The target was an acetyltransferase from Eubacteriales, possibly a single domain of the full protein, with this sequence: MENYVFQNANEKDLEAIRALYASAIGSPGCTWDEGYPDAECTRADWIRGDLFCMKTAEGEIVGAIAVDADEIVGKLPCWTKELQPGAELARLVVKATYQNQGIAKQLLQSGMKELAQRGYGSVHFLVSKTNERALRAYEPLGFENRGEWFGYEHDWLCYEKAL

The starting design was a helical minibinder of 66 residues: SAEARRKAYESLQSVLREARLELAGEDPERLERVIDKADEVMELYRAGKLEEGTRILEEAKEIYAQ

Computed backbone of the complex, before any changes:
Amino acid sequence: MENYVFQNANEKDLEAIRALYASAIGSPGCTWDEGYPDAECTRADWIRGDLFCMKTAEGEIVGAIAVDADEIVGKLPCWTKELQPGAELARLVVKATYQNQGIAKQLLQSGMKELAQRGYGSVHFLVSKTNERALRAYEPLGFENRGEWFGYEHDWLCYEKAL
Amino acid sequence: SAEARRKAYESLQSVLREARLELAGEDPERLERVIDKADEVMELYRAGKLEEGTRILEEAKEIYAQ
């Protein structure tokens, strides 16, 4: 399997990461459109130090993941009180030509490792009920379904894992 | 402790956030120096060396304040 490097995104990486988000629009189960994730969202993730990417040895960006700061999601009642504080992983994307190589799993595992090192007790994320690819990627990693939530015009499943 | 790690990372992220907001587009060379120093701090925190990393974070703050 090829070696990929997981790292914080540099400011120079933002354009390529936005291109990955744009390329995913219209994929089965994708909830994104031209208004989200937009340039302001990507830059805000970078400003917080919460935007990460996966690169080839030659420096090509093949995927990205973010730690989200959405207070509405963070305050949902379904998250386990004993595992707080928790952190949200969001905006996972893998370049189409690199899909089905385990990169999504590596991004999730590396993101969880980062959050554990930061001292969080749990990680959570929302998955659209229609996103079968994401559901298949998350369930083998030991995430637990904590319920459903309707928000941002979509039906979500709420997944949580203790760190 | 987990709380100590969270506070250390929050302090580092606060410095980086302010530097990125104020220096990006205005003083990119100083921003790069702040980021380089913060990367050193981050490596120390990942190694569990919170006190050493916090001392180096003061250097990043000094660069930012120049």

The site on the target had two parts. One was a helix bearing Arg43, Trp46, Ile47 and Arg48, which ran into a loop at Gly49 and Asp50. The other was a helix bearing Glu114, Ala116, Gln117 and Arg118, followed by a loop at Gly119 and Tyr120. Pro85 in another loop, and Asn8 and Phe52 in strands, completed the surface. All structures and outcomes here came from computational prediction, not measurement, and real binding may differ.

The binder's first helix spanned both parts. Its Ala2, Arg5, Arg6 and Tyr9 lay along the target's Gln117 to Gly119, its Gln13 reached the target's Arg48 and Asp50, and its Arg17, Arg20 and Leu21 gathered around the target's Ile47. From the binder's second helix, Arg46 formed a salt bridge with the target's Glu114.

The first mutant, R5K/R6D, ranked far lower than the starting design. The binder's Arg5 had donated a hydrogen bond to the backbone of the target's Gln117, while Arg6 had bonded to the backbone at Arg118 and Gly119 and rested against Pro85. After the edits, the model could not place the binder reliably. Exposed backbone carbonyls need donors, which lysine supplies less richly than arginine and aspartate does not supply at all, but either edit could have caused the loss.

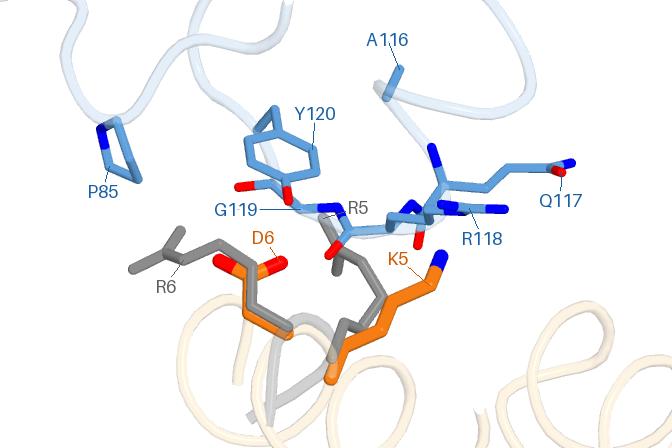
R5K/R6D laid onto the earlier pose near the target's Pro85 and Ala116 to Tyr120, with old side chains in gray, new ones in orange and target residues in blue. Only one of the repeated predictions is pictured each time, with dashes for its possible hydrogen bonds; the description keeps to bonds found in a majority of the models.

Y9R was predicted to diminish binding greatly. The binder's Tyr9, on the first helix, had lain against the target's Gln117 and Arg118, and with arginine there no dependable binding mode emerged. The edit removed a flat ring and put a positive charge beside the target's Arg118, a plausible source of repulsion. The starting design stayed the running best.

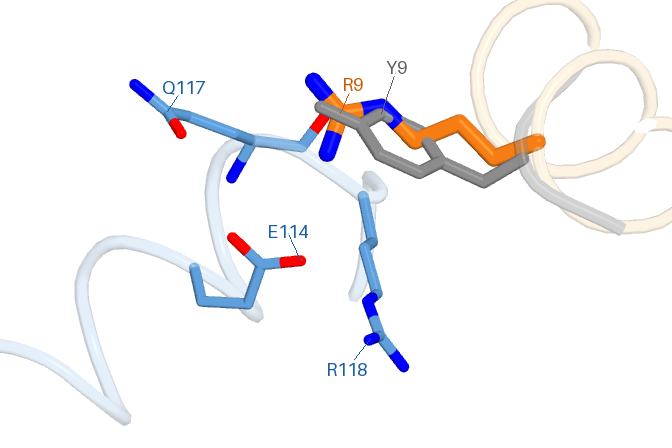
Y9R beside the target's Glu114, Gln117 and Arg118.

Y9W ranked far higher than the starting design and became the running best. Where the binder's tyrosine had touched the target's Gln117 and Arg118, Trp9 settled against Arg118 alone, so the gain did not come from reaching more residues. The broad, electron-rich indole probably made a better partner for the arginine side chain. That reading also fitted the poor result with a cation at this position.

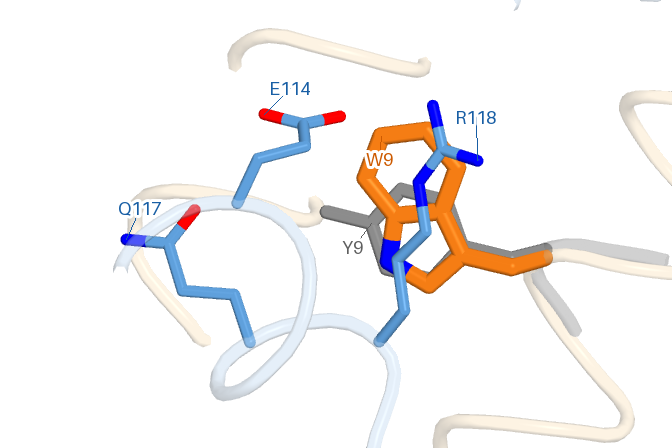
Y9W with the target's Glu114, Gln117 and Arg118.

A2H/R20D was computed to be favorable, and both edits were carried forward alongside Trp9. Near the binder's N-terminus, His2 touched the target's Gly119 just as alanine had. Farther along the helix, Arg20 had leaned on the target's Trp46 and Ile47 and hydrogen-bonded to the backbone of Trp46. Asp20 kept the Ile47 contact and formed a salt bridge with the target's Arg43.

The surrounding contacts rearranged too. The binder's Arg17 and Leu21 left the target's Ile47, and its Arg5 came off Gly119. In exchange, the binder's Leu16 met Ile47, its Ile35 met Trp46, and its Gln13 nestled against Arg48. The charge reversal looked the likelier cause, though this mutant alone could not separate the edits.

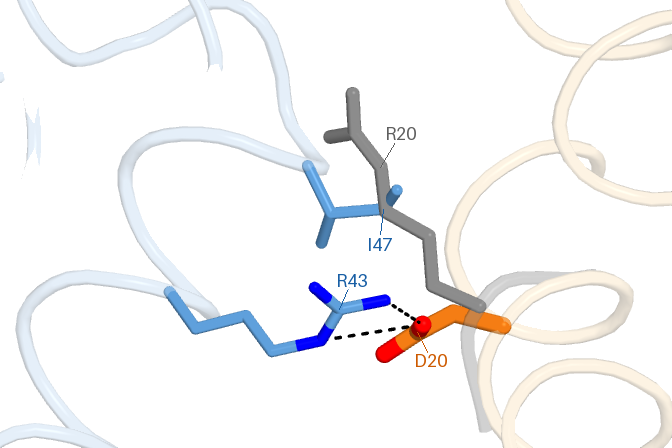
R20D near the target's Arg43 and Ile47, with the old binder laid onto the new pose.

Restoring the arginine with D20R gave a mutant that ranked far below the running best. The salt bridge to the target's Arg43 disappeared, and the binder's Arg20 returned to Trp46 and Ile47. The binder's Arg17 and Leu21 resumed their old contacts, while those newly made by Gln13, Leu16 and Ile35 were lost. Because His2 was still present, this isolated Asp20 as the residue behind the rearrangement. A short acidic side chain seemed both to complement the target's charge and to let the nearby hydrophobic residues close in.

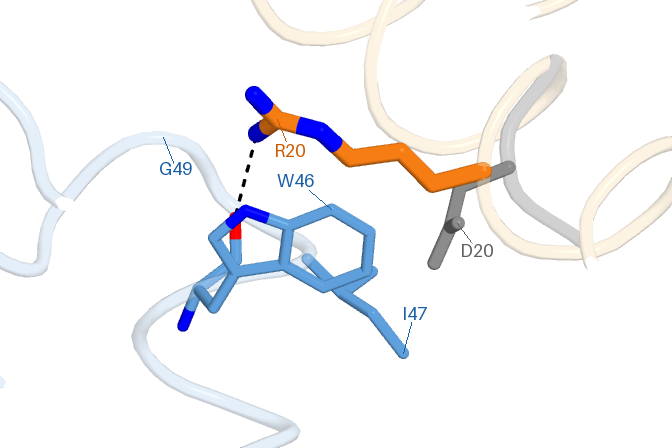
D20R by the target's Trp46, Ile47 and Gly49, with the old binder laid onto the new pose.

R17S/I35L was strongly unfavorable in the computation. The binder's Arg17 no longer had a lasting contact with the target, whereas Ile35, on the second helix, sat against the target's Trp46 and Ile47. The mutant's placement was too uncertain to read new contacts from. Leucine branches at a different carbon and may have fitted that patch poorly, or serine may have weakened the first helix, and the pair left this unresolved.

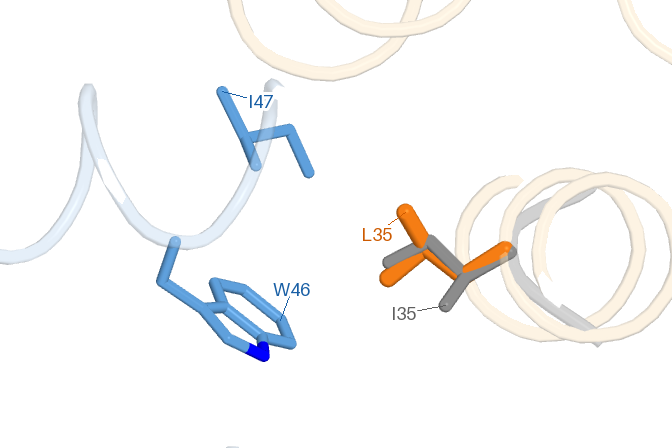
I35L laid onto the earlier pose, next to the target's Trp46 and Ile47.

With L16N, predicted binding diminished sharply. The binder's Leu16 had made a hydrophobic contact with the target's Ile47, and the asparagine mutant found no convincing position on the target. An amide is costly to bury against an aliphatic side chain, and asparagine also favors helices less than leucine does. Either property could have undermined this part of the first helix.

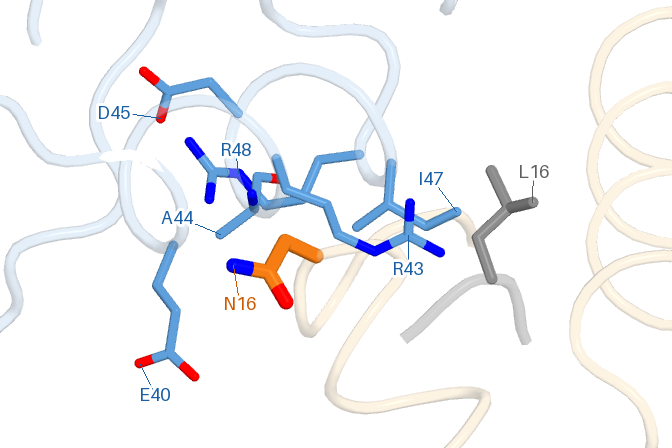
L16N laid onto the earlier pose, with target residues including Arg43, Ala44, Ile47 and Arg48.

S14A/D20R ranked much lower than the running best. Neither serine nor alanine at binder position 14 made a persistent contact with the target. Arg20 again traded the salt bridge with the target's Arg43 for contacts at Trp46 and Ile47, and the binder's Leu16 and Ile35 again lost their hold on Ile47 and Trp46, respectively. D20R by itself had been enough for such a drop, and Ala14 did not rescue it.

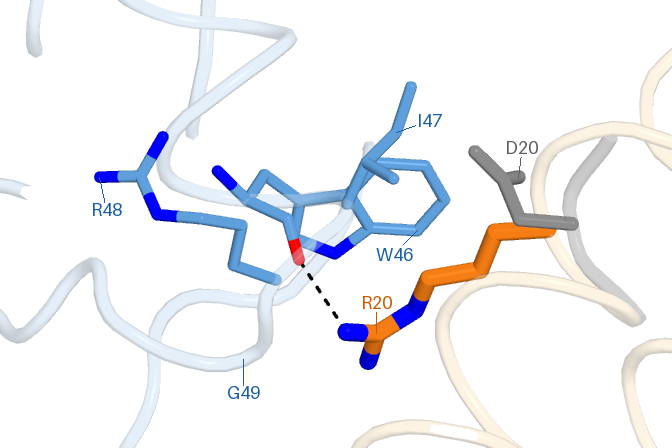
D20R near the target's Trp46 to Gly49, with the old binder laid onto the new pose.

The computed effect of H2K/I35D was also very unfavorable. The binder's Lys2 touched the target's Gly119 as histidine had. Asp35 still met the target's Trp46, but it lost the Ile47 contact that isoleucine had made and brought its negative charge close to the target's Glu11. Lost hydrophobic packing and charge repulsion made I35D the likelier cause, although H2K was not tested separately.

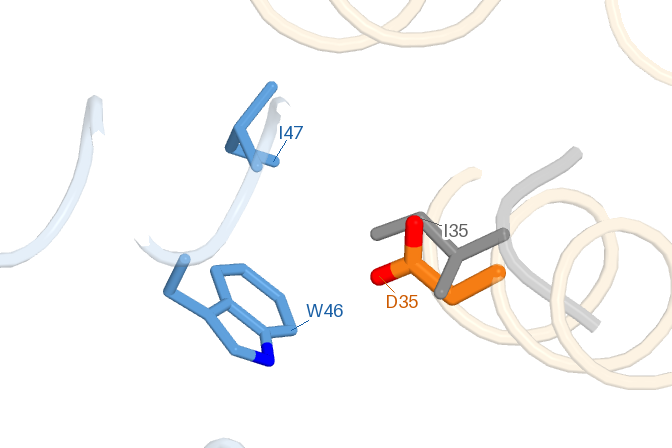
I35D against the target's Trp46 and Ile47.

R5L/L16K was predicted to diminish binding by a wide margin. In the running best, the binder's Arg5 bonded to the backbone of the target's Gln117 and lay along Gln117 and Arg118, while Leu16 covered Ile47. The model gave no trustworthy arrangement for the mutant. Leucine at position 5 removed a hydrogen-bond donor, and lysine at position 16 put a charge on a hydrophobic contact, so both parts of the site may have suffered.

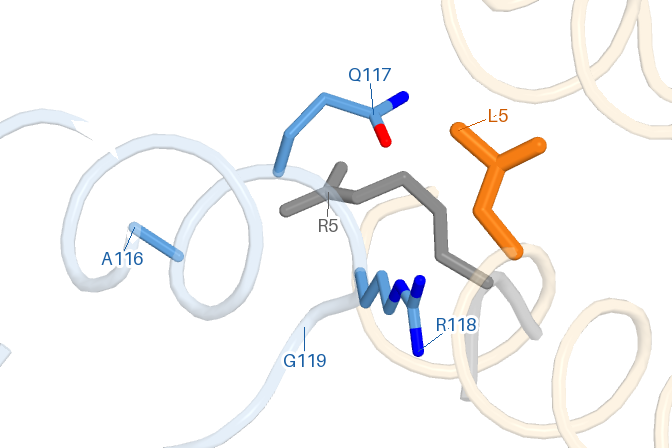
R5L laid onto the earlier pose, alongside the target's Ala116 to Gly119.

R6Q/D20V ranked far lower as well. The binder's Arg6 had stretched across the target's Pro85, Gly119 and Tyr120, with its side chain bonded to the backbone of Gly119. Glutamine is shorter and neutral, and valine at position 20 could not replace the salt bridge to the target's Arg43. With the docking left uncertain and the edits made together, the loss could not be divided between them.

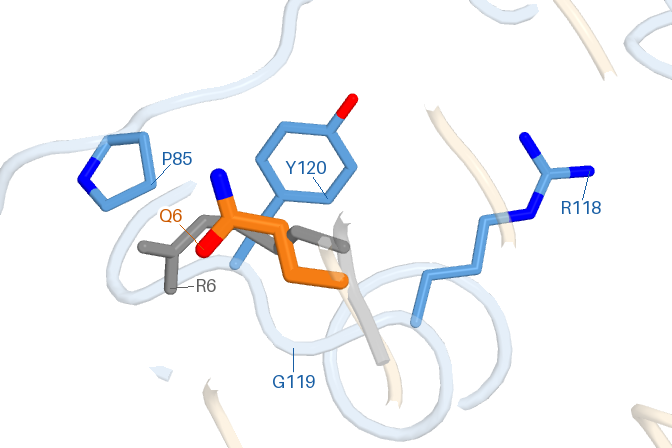
R6Q with the target's Pro85, Arg118, Gly119 and Tyr120.

For D20T/R46N, the computed outcome was heavily unfavorable. The binder's Asp20 had paired with the target's Arg43. The binder's Arg46 had paired with the target's Glu114 and hydrogen-bonded to Asn8, despite lying near the like-charged Arg118. No reliable complex was predicted once both became small neutral residues, plausibly because each part of the site had lost a charge partner. Any relief of repulsion from Arg118 was evidently not enough.

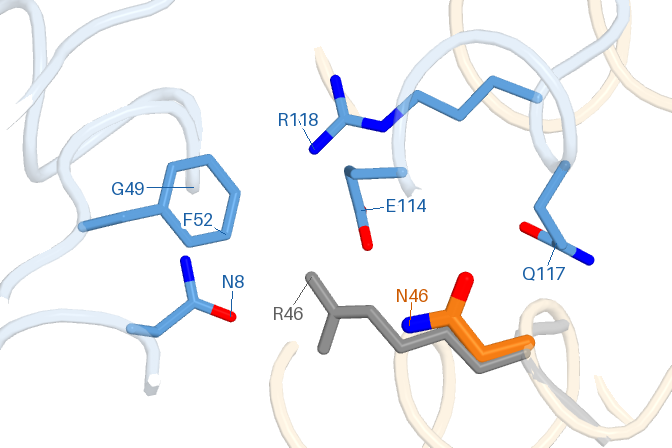
R46N laid onto the earlier pose, among target residues including Asn8, Phe52, Glu114 and Arg118.

I56V ranked far beneath the running best. Position 56, on the binder's third helix, had no sustained contact with the target before or after, yet the binder shifted. Its Arg5 gave up the backbone bond to the target's Gln117 for a salt bridge with Glu114, while its His2 took over that bond and touched Arg118. Its Arg6 lost the Pro85 contact and the main-chain bond to Arg118. No direct contact explained the shift, though losing a methyl group may have altered how the binder's helices fitted together.

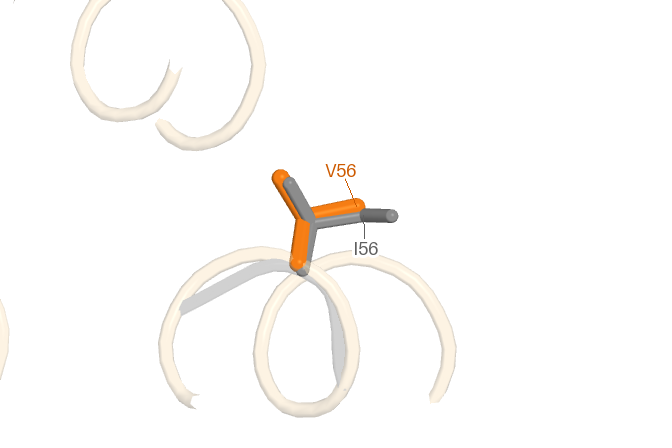
I56V with the old binder laid onto the new pose and no target residue close enough to be drawn.

A large fall in predicted binding followed R5H. The binder's Arg5 had run along the target's Gln117 and Arg118 to bond with the Gln117 backbone, and the histidine mutant could not be placed with any certainty. Histidine can donate a hydrogen bond, but it is shorter and mostly neutral. This single edit suggested that position 5 needed the reach or charge of arginine as well as polarity.

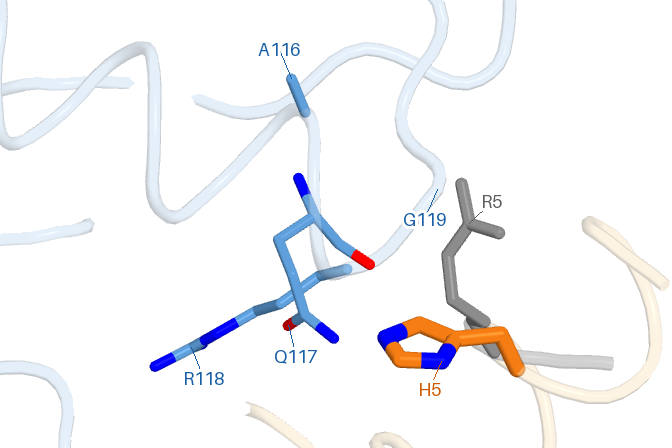
R5H laid onto the earlier pose, by the target's Ala116 to Gly119.

H2D/R46I was computed to be highly unfavorable. The binder's His2 had rested on the target's Gly119, and its Arg46 had engaged the target's Asn8 and Glu114. The mutant's position was unresolved, but isoleucine could supply neither of those polar interactions. Aspartate at position 2 may also have been repelled by nearby backbone carbonyls, so the loss could not be assigned to R46I alone.

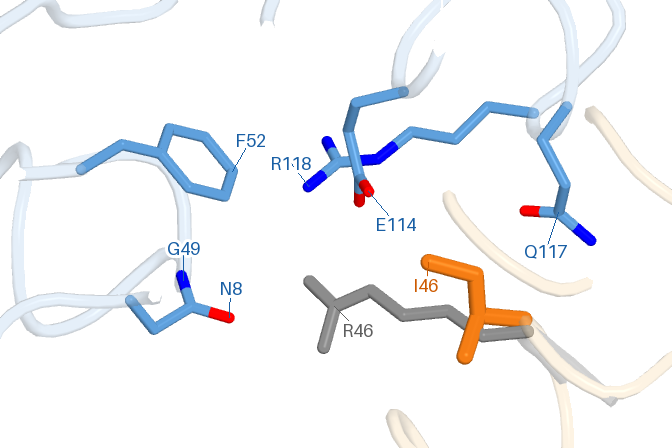
R46I laid onto the earlier pose, with target residues including Asn8, Gly49, Glu114 and Arg118.

R5W ranked far lower than the running best, which was kept. The backbone bond and packing that the binder's Arg5 had made at the target's Gln117 and Arg118 gave way to a poorly defined complex. Tryptophan had suited position 9, a helical turn away, but here its rigid ring probably could not reach the carbonyl as a flexible arginine did. Lysine, leucine and histidine had also appeared only in much lower-ranked mutants, the first two alongside other edits.

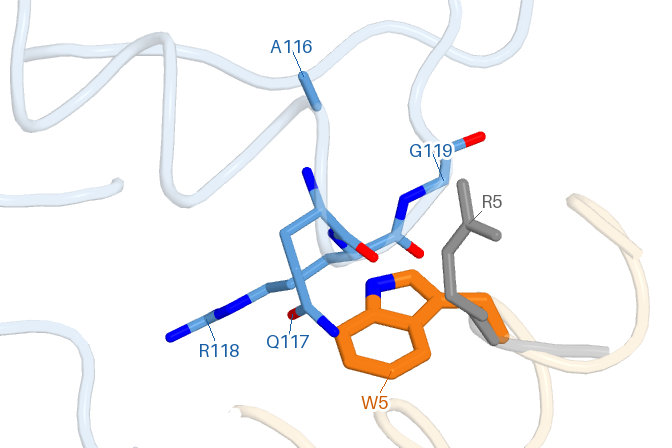
R5W laid onto the earlier pose, near the target's Ala116 to Gly119.

The overall best design was A2H/Y9W/R20D, which ranked far higher than the start and had a confidently predicted interface: SHEARRKAWESLQSVLREADLELAGEDPERLERVIDKADEVMELYRAGKLEEGTRILEEAKEIYAQ

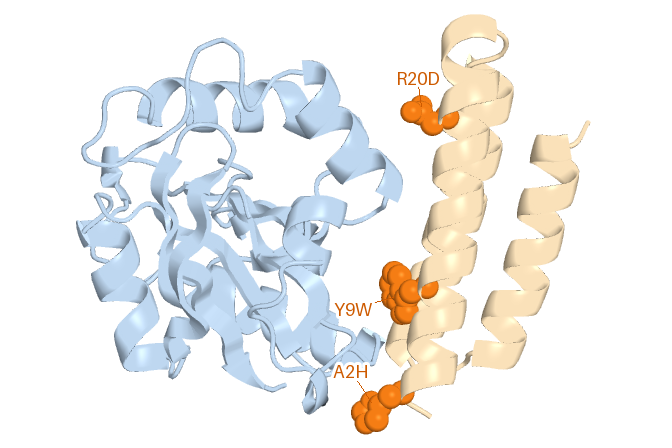
The whole final complex, with the target in pale blue, the binder in pale orange and the side chains that differ from the start as orange spheres.

Around the target's Gln117 to Gly119, the predictions favored long hydrogen-bond donors and a broad aromatic ring. That meant arginine at binder position 5 for the Gln117 backbone and tryptophan at 9 against Arg118. Arginine at 6 for the Gly119 backbone, and at 46 for Glu114 and Asn8, also looked worth keeping, though these were only changed in paired edits. His2 had no demonstrated benefit of its own.

At the other part of the site, the predictions favored aspartate at binder position 20 opposite the target's Arg43, with leucine at 16 and, less certainly, isoleucine at 35 covering the patch formed by Trp46 and Ile47. The binder's Gln13 at the target's Arg48 and Asp50, Met42 at Gly49 and Tyr45 at Gln117 completed the interface but were never varied. The predictions argued against arginine at binder positions 9 and 20, against polar or charged side chains on the hydrophobic patch, against rings at position 5, and against trimming Ile56, even though it lay away from the target.